# Side-chain changes in a minibinder against a Pam3 gp18 domain protein

The surface that the binder covers is a stretch of β-strands and adjoining loops on a Bacillales protein, the cyanophage baseplate Pam3 plug gp18 domain-containing protein. The patch mixes aromatic and aliphatic side chains with polar and charged ones, and a helical minibinder of 79 residues lies against it. Every structure and outcome here is computed, and none rests on a binding measurement.

The target sequence, possibly one domain of the protein, is: MHIEIIKEEIPYRFEMELAKELFTFEVHYNKRYDFFTIGIEKDGQVIVVGEKVVLDSPLFYALNDKRLPKVTITPKDNSGSETRITFENLGETVLLEIGGLL

The starting binder is: MSLVEKAVEILKKDGHLKGFTDKQFKELAEALIEAFKHPDEEPPDRLYKILGYINYKYSEENIEKFYKAVDEIEEKYFK

Structure prediction before any mutation:
Amino acid sequence: MHIEIIKEEIPYRFEMELAKELFTFEVHYNKRYDFFTIGIEKDGQVIVVGEKVVLDSPLFYALNDKRLPKVTITPKDNSGSETRITFENLGETVLLEIGGLL
Amino acid sequence: MSLVEKAVEILKKDGHLKGFTDKQFKELAEALIEAFKHPDEEPPDRLYKILGYINYKYSEENIEKFYKAVDEIEEKYFK
Repeated sequence: MHIEIIKEEIPYRFEMELAKELFTFEVHYNKRYDFFTIGIEKDGQVIVVGEKVVLDSPLFYALNDKRLPKVTITPKDNSGSETRITFENLGETVLLEIGGLL
Repeated sequence: MSLVEKAVEILKKDGHLKGFTDKQFKELAEALIEAFKHPDEEPPDRLYKILGYINYKYSEENIEKFYKAVDEIEEKYFK
């Protein structure tokens, strides 16, 4: 199970239910350094903005905020050959994978 | 003026990062200078964090102006 990112529409916001809770995400792309960022809101309140999306690094993992989703969200390479996330490979070989409860 | 102060001066002109504090400008300038000194290395994590905040907070127009200021710093002091 993964989060679908429509990179051609970035920046954009979308809602998603995770572990029975509703969240709003906001995705951005930085053309100069070729990286993506993601922000997350719950109940109209911003929890995090501008989190860099990094291959094999769970999103928001360093934060101890009880409002965060009770699942892991980790960018994963499904090709076996990617070394980092790029505009070209996100949504193609690299997907935001949803894991188990934290 | 120090190199950091010169970079801050360029980053502040035209007011495209409205709401940035002097501390935020200094941290941004320091991170940019560090990145420019090591162009063959990954930029420091603190730069990515600040750039992520800028992407979230500011309009595309202001972000474009910001990157023109970044290019000016690089051209003037690191070319």

On the target, the strands contribute Glu26, Val27, His28, Asn30, Phe35, Thr37, Ile38 and Gly39, and the loops contribute Arg32, Tyr33, Val49, Gly50 and Lys52. The binder faces them with its third and fourth helices and the loop before helix 3. Each mutant is made from the running best, initially the starting binder, and compared with it.

## Leucine 51 to phenylalanine and tyrosine 67 to phenylalanine

Binding after changing leucine 51 and tyrosine 67 to phenylalanine is predicted to be weaker. In the starting binder, Leu51 of helix 3 rests against the target's Tyr33 and Phe35, while Tyr67 of helix 4 hydrogen-bonds to the target's Asn30 and leans on its Arg32. The mutant cannot be placed reliably on the target. A ring at 51 might crowd its aromatic neighbours, and Phe67 has no hydroxyl to offer, but the two effects cannot be separated.

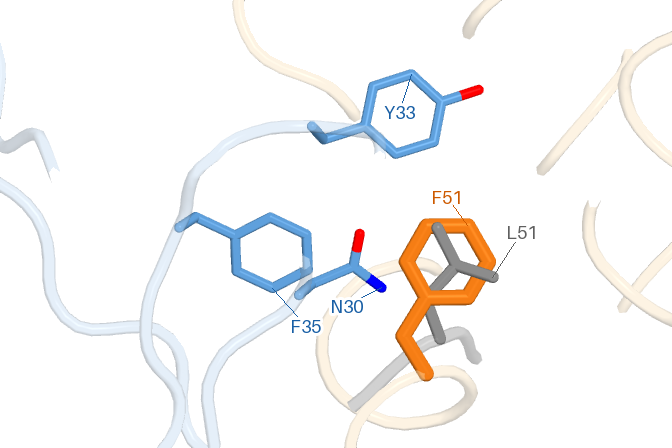
Leucine 51 to phenylalanine near the target's Asn30, Tyr33 and Phe35, with the old side chain gray, the new one orange and target residues blue. Only one of the repeated predictions is pictured each time, with dashes for its possible hydrogen bonds; the description keeps to bonds found in a majority of the models.

## Glutamate 42 to arginine and tyrosine 53 to phenylalanine

Following the changes of glutamate 42 to arginine and tyrosine 53 to phenylalanine, predicted binding is reduced. The binder's loop residue Glu42 forms a salt bridge with the target's Lys52, whereas Tyr53 in helix 3 only grazes the target's Val49 and Gly50. Arginine would bring a positive charge toward the lysine, which is a plausible cause, although the changes come together and the mutant's position on the target is uncertain.

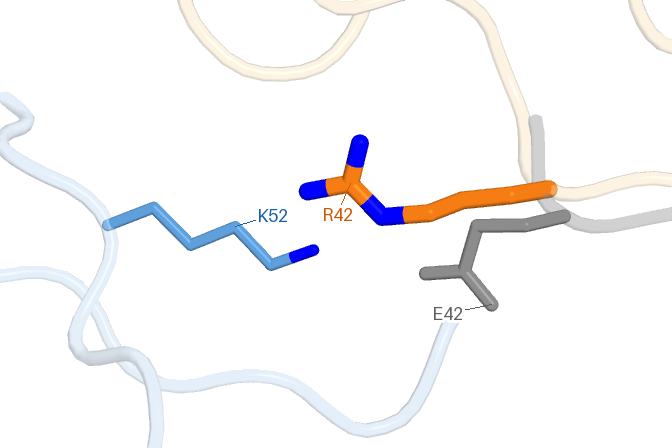
Glutamate 42 to arginine beside the target's Lys52.

## Leucine 47 to alanine

As far as binding the target goes, leucine 47 to alanine is predicted to be detrimental. Leu47, in helix 3, lies against the target's Tyr33. Alanine probably leaves that ring less well covered, though the model settles on no dependable arrangement in which to check this. The starting binder remains the running best.

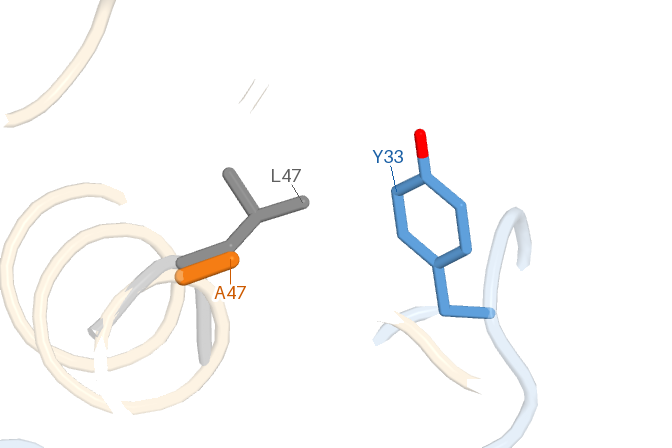
Leucine 47 to alanine beside the target's Tyr33.

## Glycine 19 to asparagine and proline 43 to leucine

With glycine 19 changed to asparagine and proline 43 to leucine, the binder's modelled grip on the target tightens greatly. Both positions lie in loops. Residue 19 makes no lasting contact with the target in either form, while Leu43 takes over the proline's place against the target's Tyr33. The binder's Tyr67 now meets that ring too, and its Glu74 gives up a salt bridge to the target's Arg32.

A larger, more flexible hydrophobic side chain may fit the ring better, but an indirect contribution from Asn19 cannot be excluded. Both changes are carried forward in the new running best.

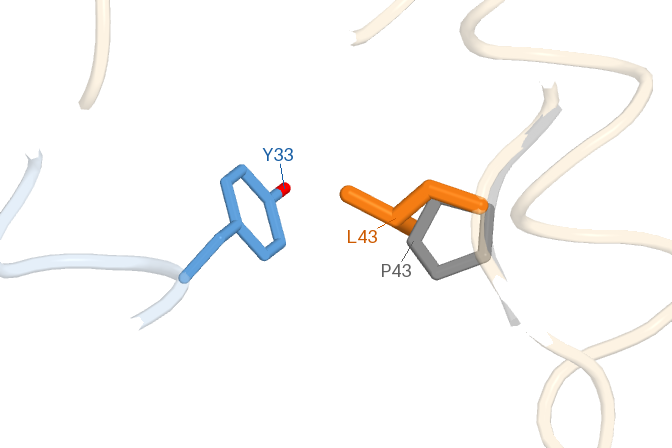
Proline 43 to leucine beside the target's Tyr33.

## Tyrosine 53 to glutamine and asparagine 55 to threonine

Binding after tyrosine 53 to glutamine and asparagine 55 to threonine is expected to be much weaker. Residue 53 still only brushes the target's Val49 and Gly50. In the running best, Asn55 of helix 3 makes a backbone hydrogen bond with the target's His28 and also bonds to the Tyr29 backbone and to Asn30. Thr55 merely rests on His28. The short, branched threonine seems poorly suited to this polar strand, although Gln53 may share the responsibility.

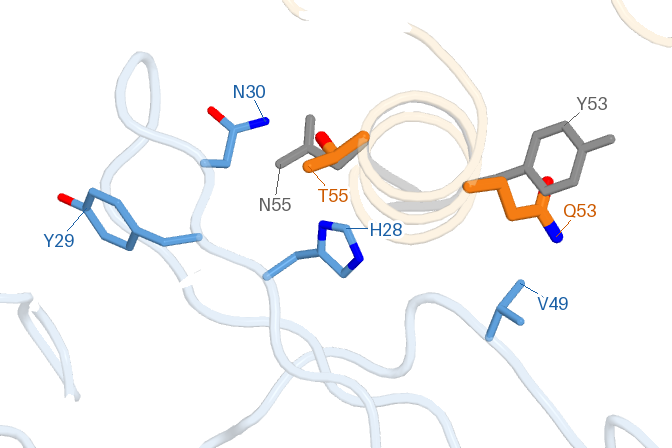
Asparagine 55 to threonine and tyrosine 53 to glutamine, with the target's His28, Tyr29, Asn30 and Val49.

## Tyrosine 56 to aspartate

Following tyrosine 56 to aspartate, computed binding is sharply reduced. Tyr56, in helix 3, lies on the target's Glu26 and Val49. Asp56 touches the target's His28 and Val49 and hydrogen-bonds to Thr37 and the Gly50 backbone. Nearby, the binder's Lys57 reaches Val49, and its Asn55 loses the bond to the Tyr29 backbone. The new bonds evidently do not compensate, perhaps because a carboxylate is costly to bury on a partly nonpolar surface close to the acidic Glu26.

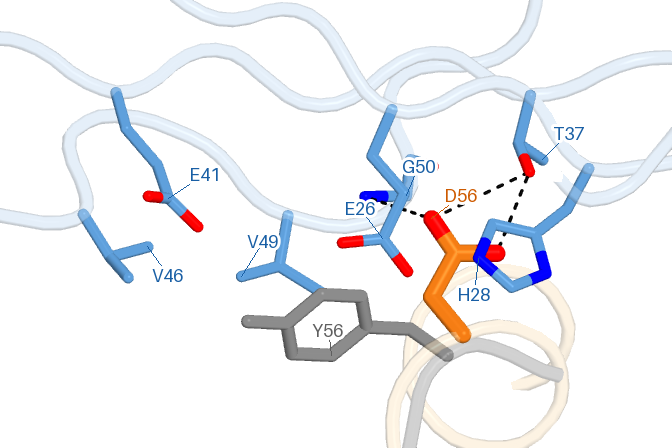
Tyrosine 56 to aspartate among the target's Glu26, His28, Thr37, Glu41, Val46, Val49 and Gly50.

## Glutamate 42 to serine and tyrosine 48 to lysine

For binding the target, glutamate 42 to serine with tyrosine 48 to lysine is predicted to be strongly detrimental. Glu42 pairs with the target's Lys52, and Tyr48 of helix 3 lies against both that lysine and the target's Phe35. No trustworthy complex emerges for the mutant. The changes remove an opposite charge and introduce a like one, so either could make the approach to Lys52 unfavourable.

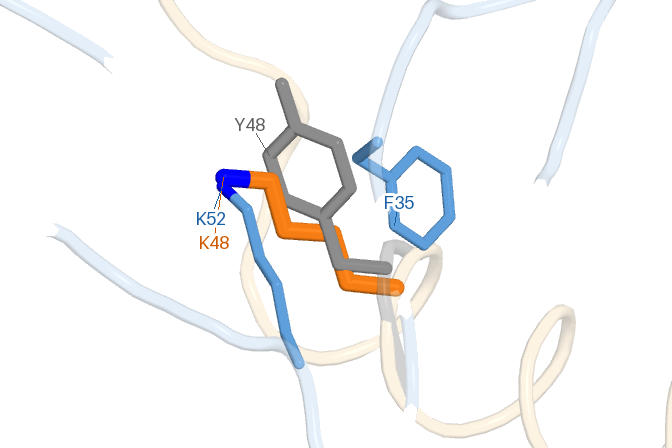
Tyrosine 48 to lysine, with the mutant laid onto the earlier design's pose beside the target's Phe35 and Lys52.

## Tyrosine 48 to arginine and asparagine 55 to aspartate

The predicted grip of the mutant carrying tyrosine 48 to arginine and asparagine 55 to aspartate loosens. Arg48 gives up the tyrosine's contact with the target's Phe35 and brings its positive charge close to Lys52, whose salt bridge with the binder's Glu42 disappears. Asp55 keeps the hydrogen bond to the target's Asn30 but not those to His28 and Tyr29. The binder's Tyr56 gains contact with the target's His28 and Ile38 and bonds to the Glu26 backbone. Repulsion at Lys52 is a likely cost, but this mutant alone cannot apportion the effect.

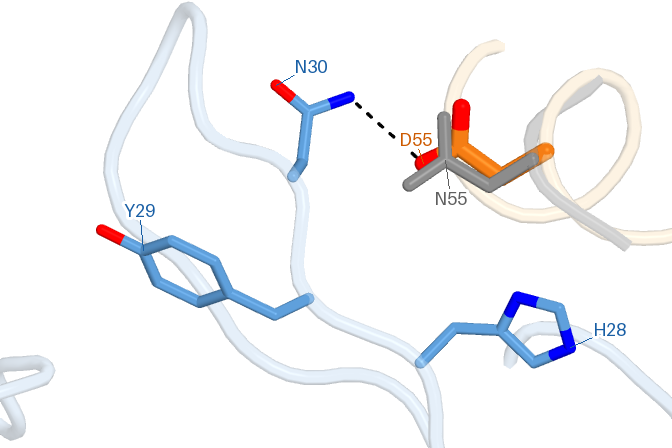
Asparagine 55 to aspartate beside the target's His28, Tyr29 and Asn30.

## Asparagine 55 to aspartate

Binding after asparagine 55 to aspartate alone is predicted to be much stronger. Of the asparagine's hydrogen bonds, Asp55 again retains only the one to the target's Asn30. The neighbouring Tyr56 settles against the target's His28 and bonds to the backbone at Glu26 and Thr37. A short carboxylate may be a particularly good acceptor for the Asn30 amide, though the contacts do not fully explain so large a gain.

This mutant becomes the running best. Since it differs from the preceding one only at position 48, it also identifies Arg48 as the liability there.

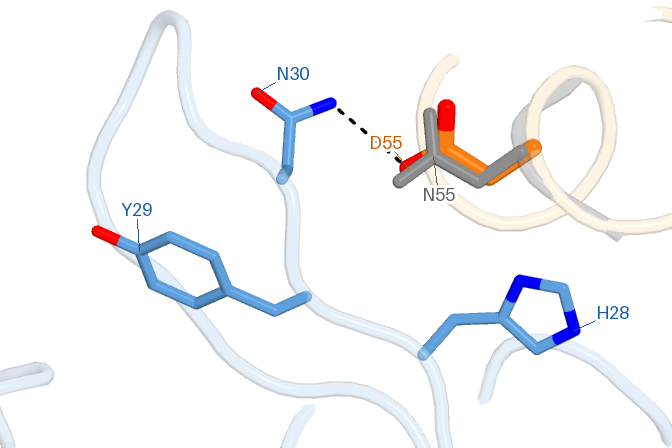
Asparagine 55 to aspartate as a single change, with the target's His28, Tyr29 and Asn30.

## Tyrosine 48 to leucine and aspartate 71 to serine

Following tyrosine 48 to leucine and aspartate 71 to serine, modelled binding is greatly reduced. Leu48 still touches the target's Phe35 and Lys52, but the binder's Glu42 no longer pairs with the lysine. In helix 4, the salt bridge from Asp71 to the target's Arg32 becomes a neutral hydrogen bond from Ser71, and the binder's Glu74 pairs with the arginine instead. Tyr56 also loses its hold on the target's His28 and Glu26 backbone. The missing ring, the missing charge or both could be responsible.

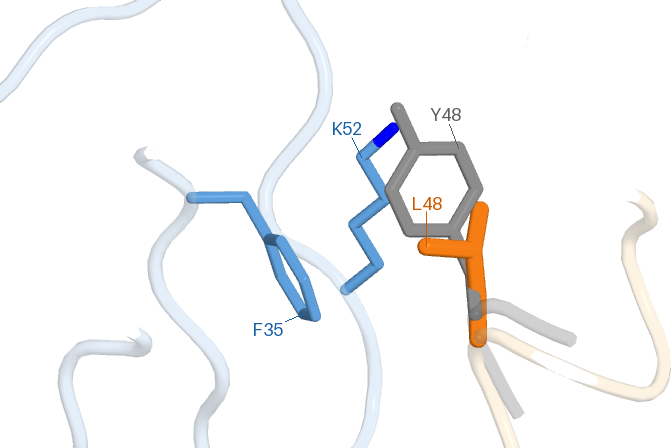
Tyrosine 48 to leucine beside the target's Phe35 and Lys52.

## Tyrosine 56 to phenylalanine

As far as predicted binding goes, tyrosine 56 to phenylalanine is about neutral. In the running best, Tyr56 lies across the target's Glu26, His28, Thr37, Ile38, Gly39, Val49 and Gly50, and hydrogen-bonds to the backbone at Glu26 and from Thr37 to Gly39. Phe56 covers the same residues without the bonds. These seem to add little net benefit, perhaps because they only replace bonds to water. The running best keeps its tyrosine.

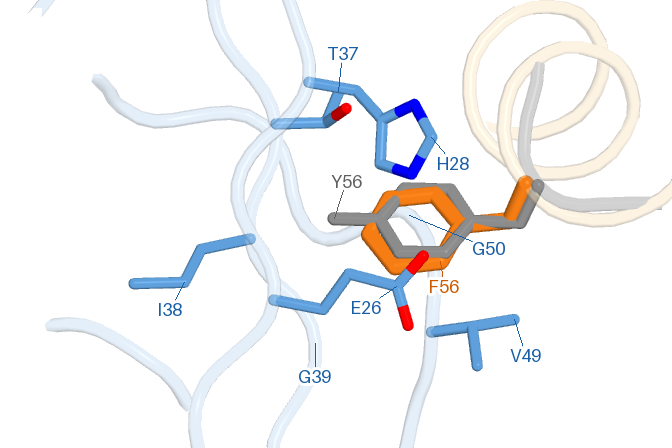
Tyrosine 56 to phenylalanine among the target's Glu26, His28, Thr37, Ile38, Gly39, Val49 and Gly50.

## Aspartate 55 to serine

The computed grip of the aspartate 55 to serine mutant loosens markedly. Ser55 hydrogen-bonds to the target's His28 in place of Asn30, and the binder's Tyr56 loses its contact with Ile38 and its bonds to the backbone there and at Thr37. Serine is shorter and uncharged, and bonding to His28 appears to be a poor substitute for a carboxylate at Asn30.

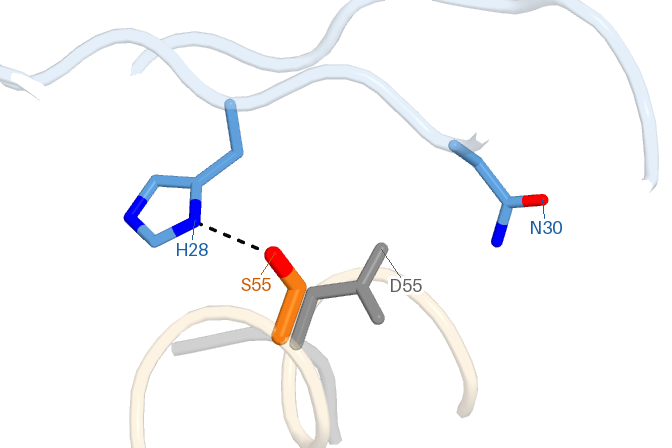
Aspartate 55 to serine beside the target's His28 and Asn30.

## Tyrosine 56 to phenylalanine and aspartate 71 to glutamate

Binding after tyrosine 56 to phenylalanine and aspartate 71 to glutamate is predicted to be weaker. Phe56 again keeps the tyrosine's packing without its hydrogen bonds, and Glu71 preserves the salt bridge to the target's Arg32. Because Phe56 alone is about neutral, the loss points to Glu71, at least in this combination. The contacts do not explain it, although a longer side chain may form the same bridge less comfortably.

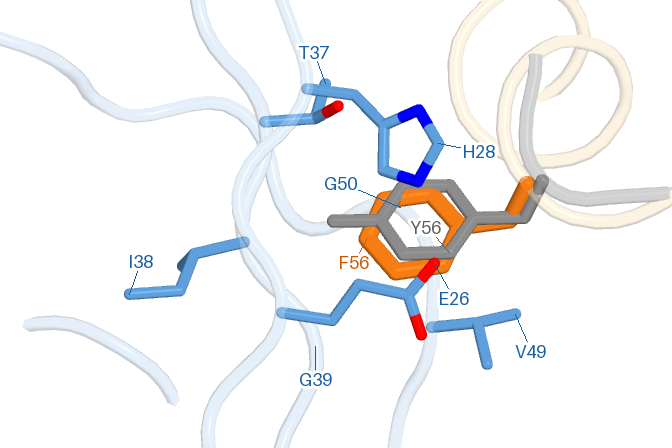
Tyrosine 56 to phenylalanine in the double mutant, with the target's Glu26, His28, Thr37, Ile38, Gly39, Val49 and Gly50.

## Arginine 46 to glutamine and tyrosine 48 to arginine

Following arginine 46 to glutamine and tyrosine 48 to arginine, expected binding is greatly reduced. Residue 46, in helix 3, has no persistent target contact before or after. Arg48 lies against the target's Phe35 and Lys52, again putting like charges together, and the binder's Glu42 again loses its salt bridge. This agrees with the earlier cost of Arg48, though Gln46 may also contribute.

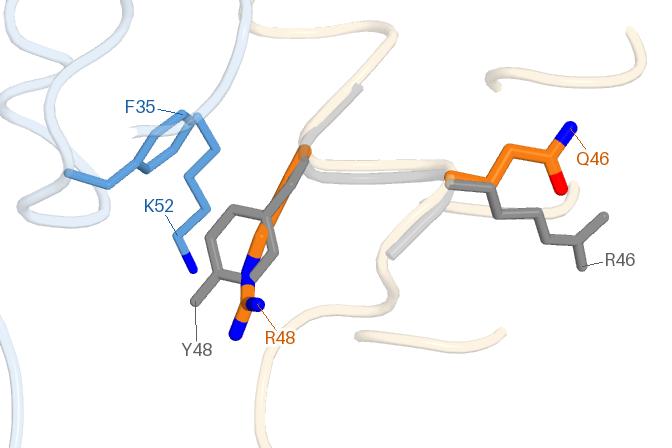
Tyrosine 48 to arginine and arginine 46 to glutamine, with the target's Phe35 and Lys52.

## Tyrosine 67 to phenylalanine

For binding the target, tyrosine 67 to phenylalanine is computed to be strongly detrimental. Phe67 stays against the target's Arg32 but loses both the hydrogen bond to Asn30 and the contact with Tyr33. The interface rearranges: Asp55 presses against Asn30, and the binder's Glu64 and Glu74 pair with the target's Lys31 and Arg32, respectively. Tyr56 loses its contact with His28 and its bonds to the backbone at Glu26 and Thr37.

The new salt bridges do not rescue the mutant. Unlike the hydroxyl at 56, the one at 67 appears important, perhaps because its bond to Asn30 holds the ring in position.

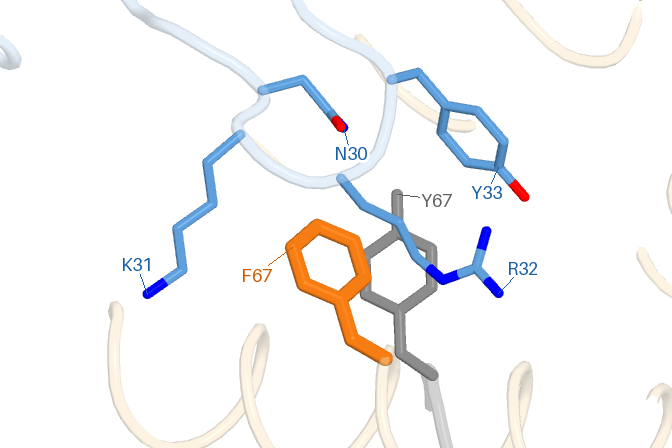
Tyrosine 67 to phenylalanine beside the target's Asn30, Lys31, Arg32 and Tyr33.

## Aspartate 55 to glutamate

With aspartate 55 changed to glutamate, the predicted grip loosens considerably. Glu55 keeps the charge and the hydrogen bond to the target's Asn30, and now presses against that residue too. Tyr56 again loses the His28 contact and the bonds to the backbone at Glu26 and Thr37. The extra methylene probably shifts helix 3 on the strands, suggesting that length matters here as well as charge.

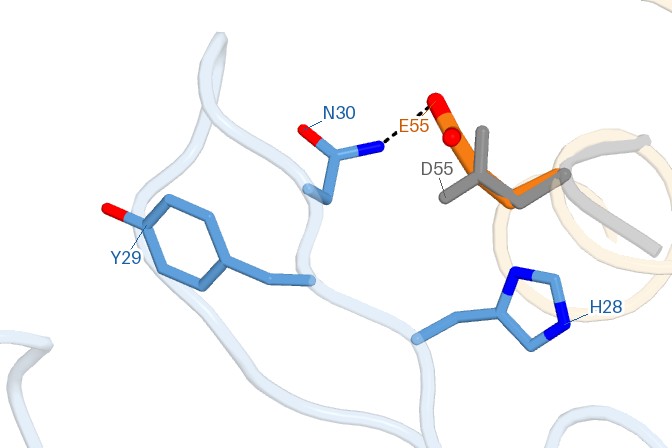
Aspartate 55 to glutamate beside the target's His28, Tyr29 and Asn30.

## Tyrosine 56 to serine

Binding after tyrosine 56 to serine is predicted to be about the same. Ser56 only skims the target's Glu26, His28, Val49 and Gly50, while the binder's Lys57 moves against Val49. The contacts do not explain why losing so much packing costs so little. The ring appears dispensable, so the earlier penalty for Asp56 more likely reflects its charge, and the shifts of Tyr56 in other mutants may be symptoms rather than causes. The running best is unchanged.

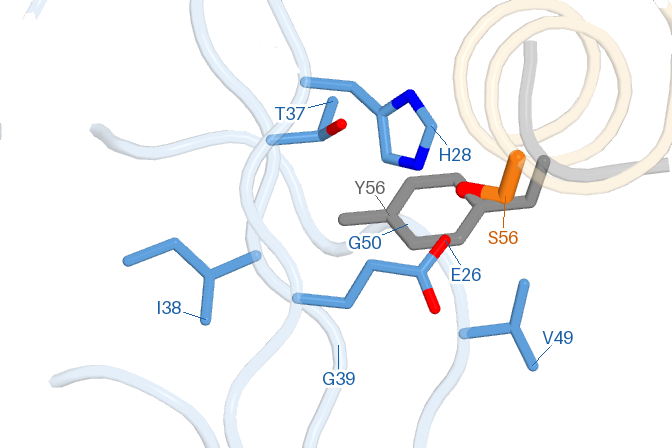
Tyrosine 56 to serine among the target's Glu26, His28, Thr37, Ile38, Gly39, Val49 and Gly50.

## The best design and what the target favours

The best design overall carries glycine 19 to asparagine, proline 43 to leucine and asparagine 55 to aspartate. Its interface is modelled with confidence, and it is predicted to bind much more strongly than the starting binder.

Its sequence is: MSLVEKAVEILKKDGHLKNFTDKQFKELAEALIEAFKHPDEELPDRLYKILGYIDYKYSEENIEKFYKAVDEIEEKYFK

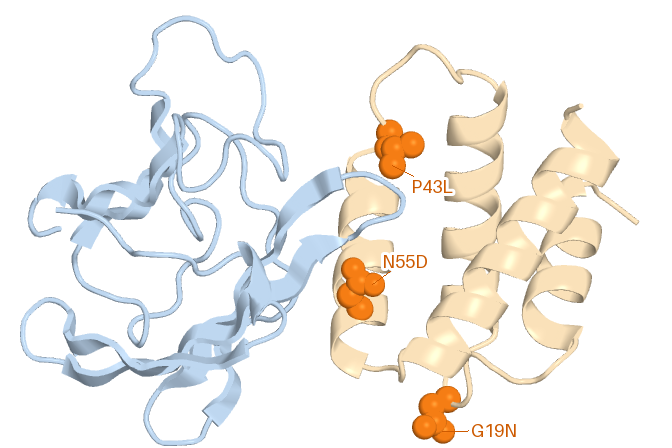
The final complex, with the target pale blue, the binder pale orange and side chains that differ from the start as orange spheres.

The clearest predicted preferences centre on the target's Asn30, which is hydrogen-bonded by binder positions 55 and 67. Position 55 favours a short acidic side chain, with aspartate well ahead of asparagine, serine and glutamate. Position 67 favours tyrosine, with its hydroxyl intact.

Around the target's Tyr33 and Phe35, the predictions favour hydrophobic cover from the binder's Leu43, Tyr48 and Leu51, although the gain with Leu43 is seen only alongside Asn19. Leu47 also seems worth keeping, on evidence from the starting binder alone. The target's Lys52 and Arg32 are met by the binder's Glu42 and Asp71, and every mutant altering either acid fares worse, though always with a second change present.

Position 56 is permissive despite its broad contact, with tyrosine, phenylalanine and serine predicted to serve about equally. The predictions argue against aspartate at 56, against a positive charge facing the target's Lys52, especially from position 48, and against lengthening the acid at 55 or, less certainly, at 71.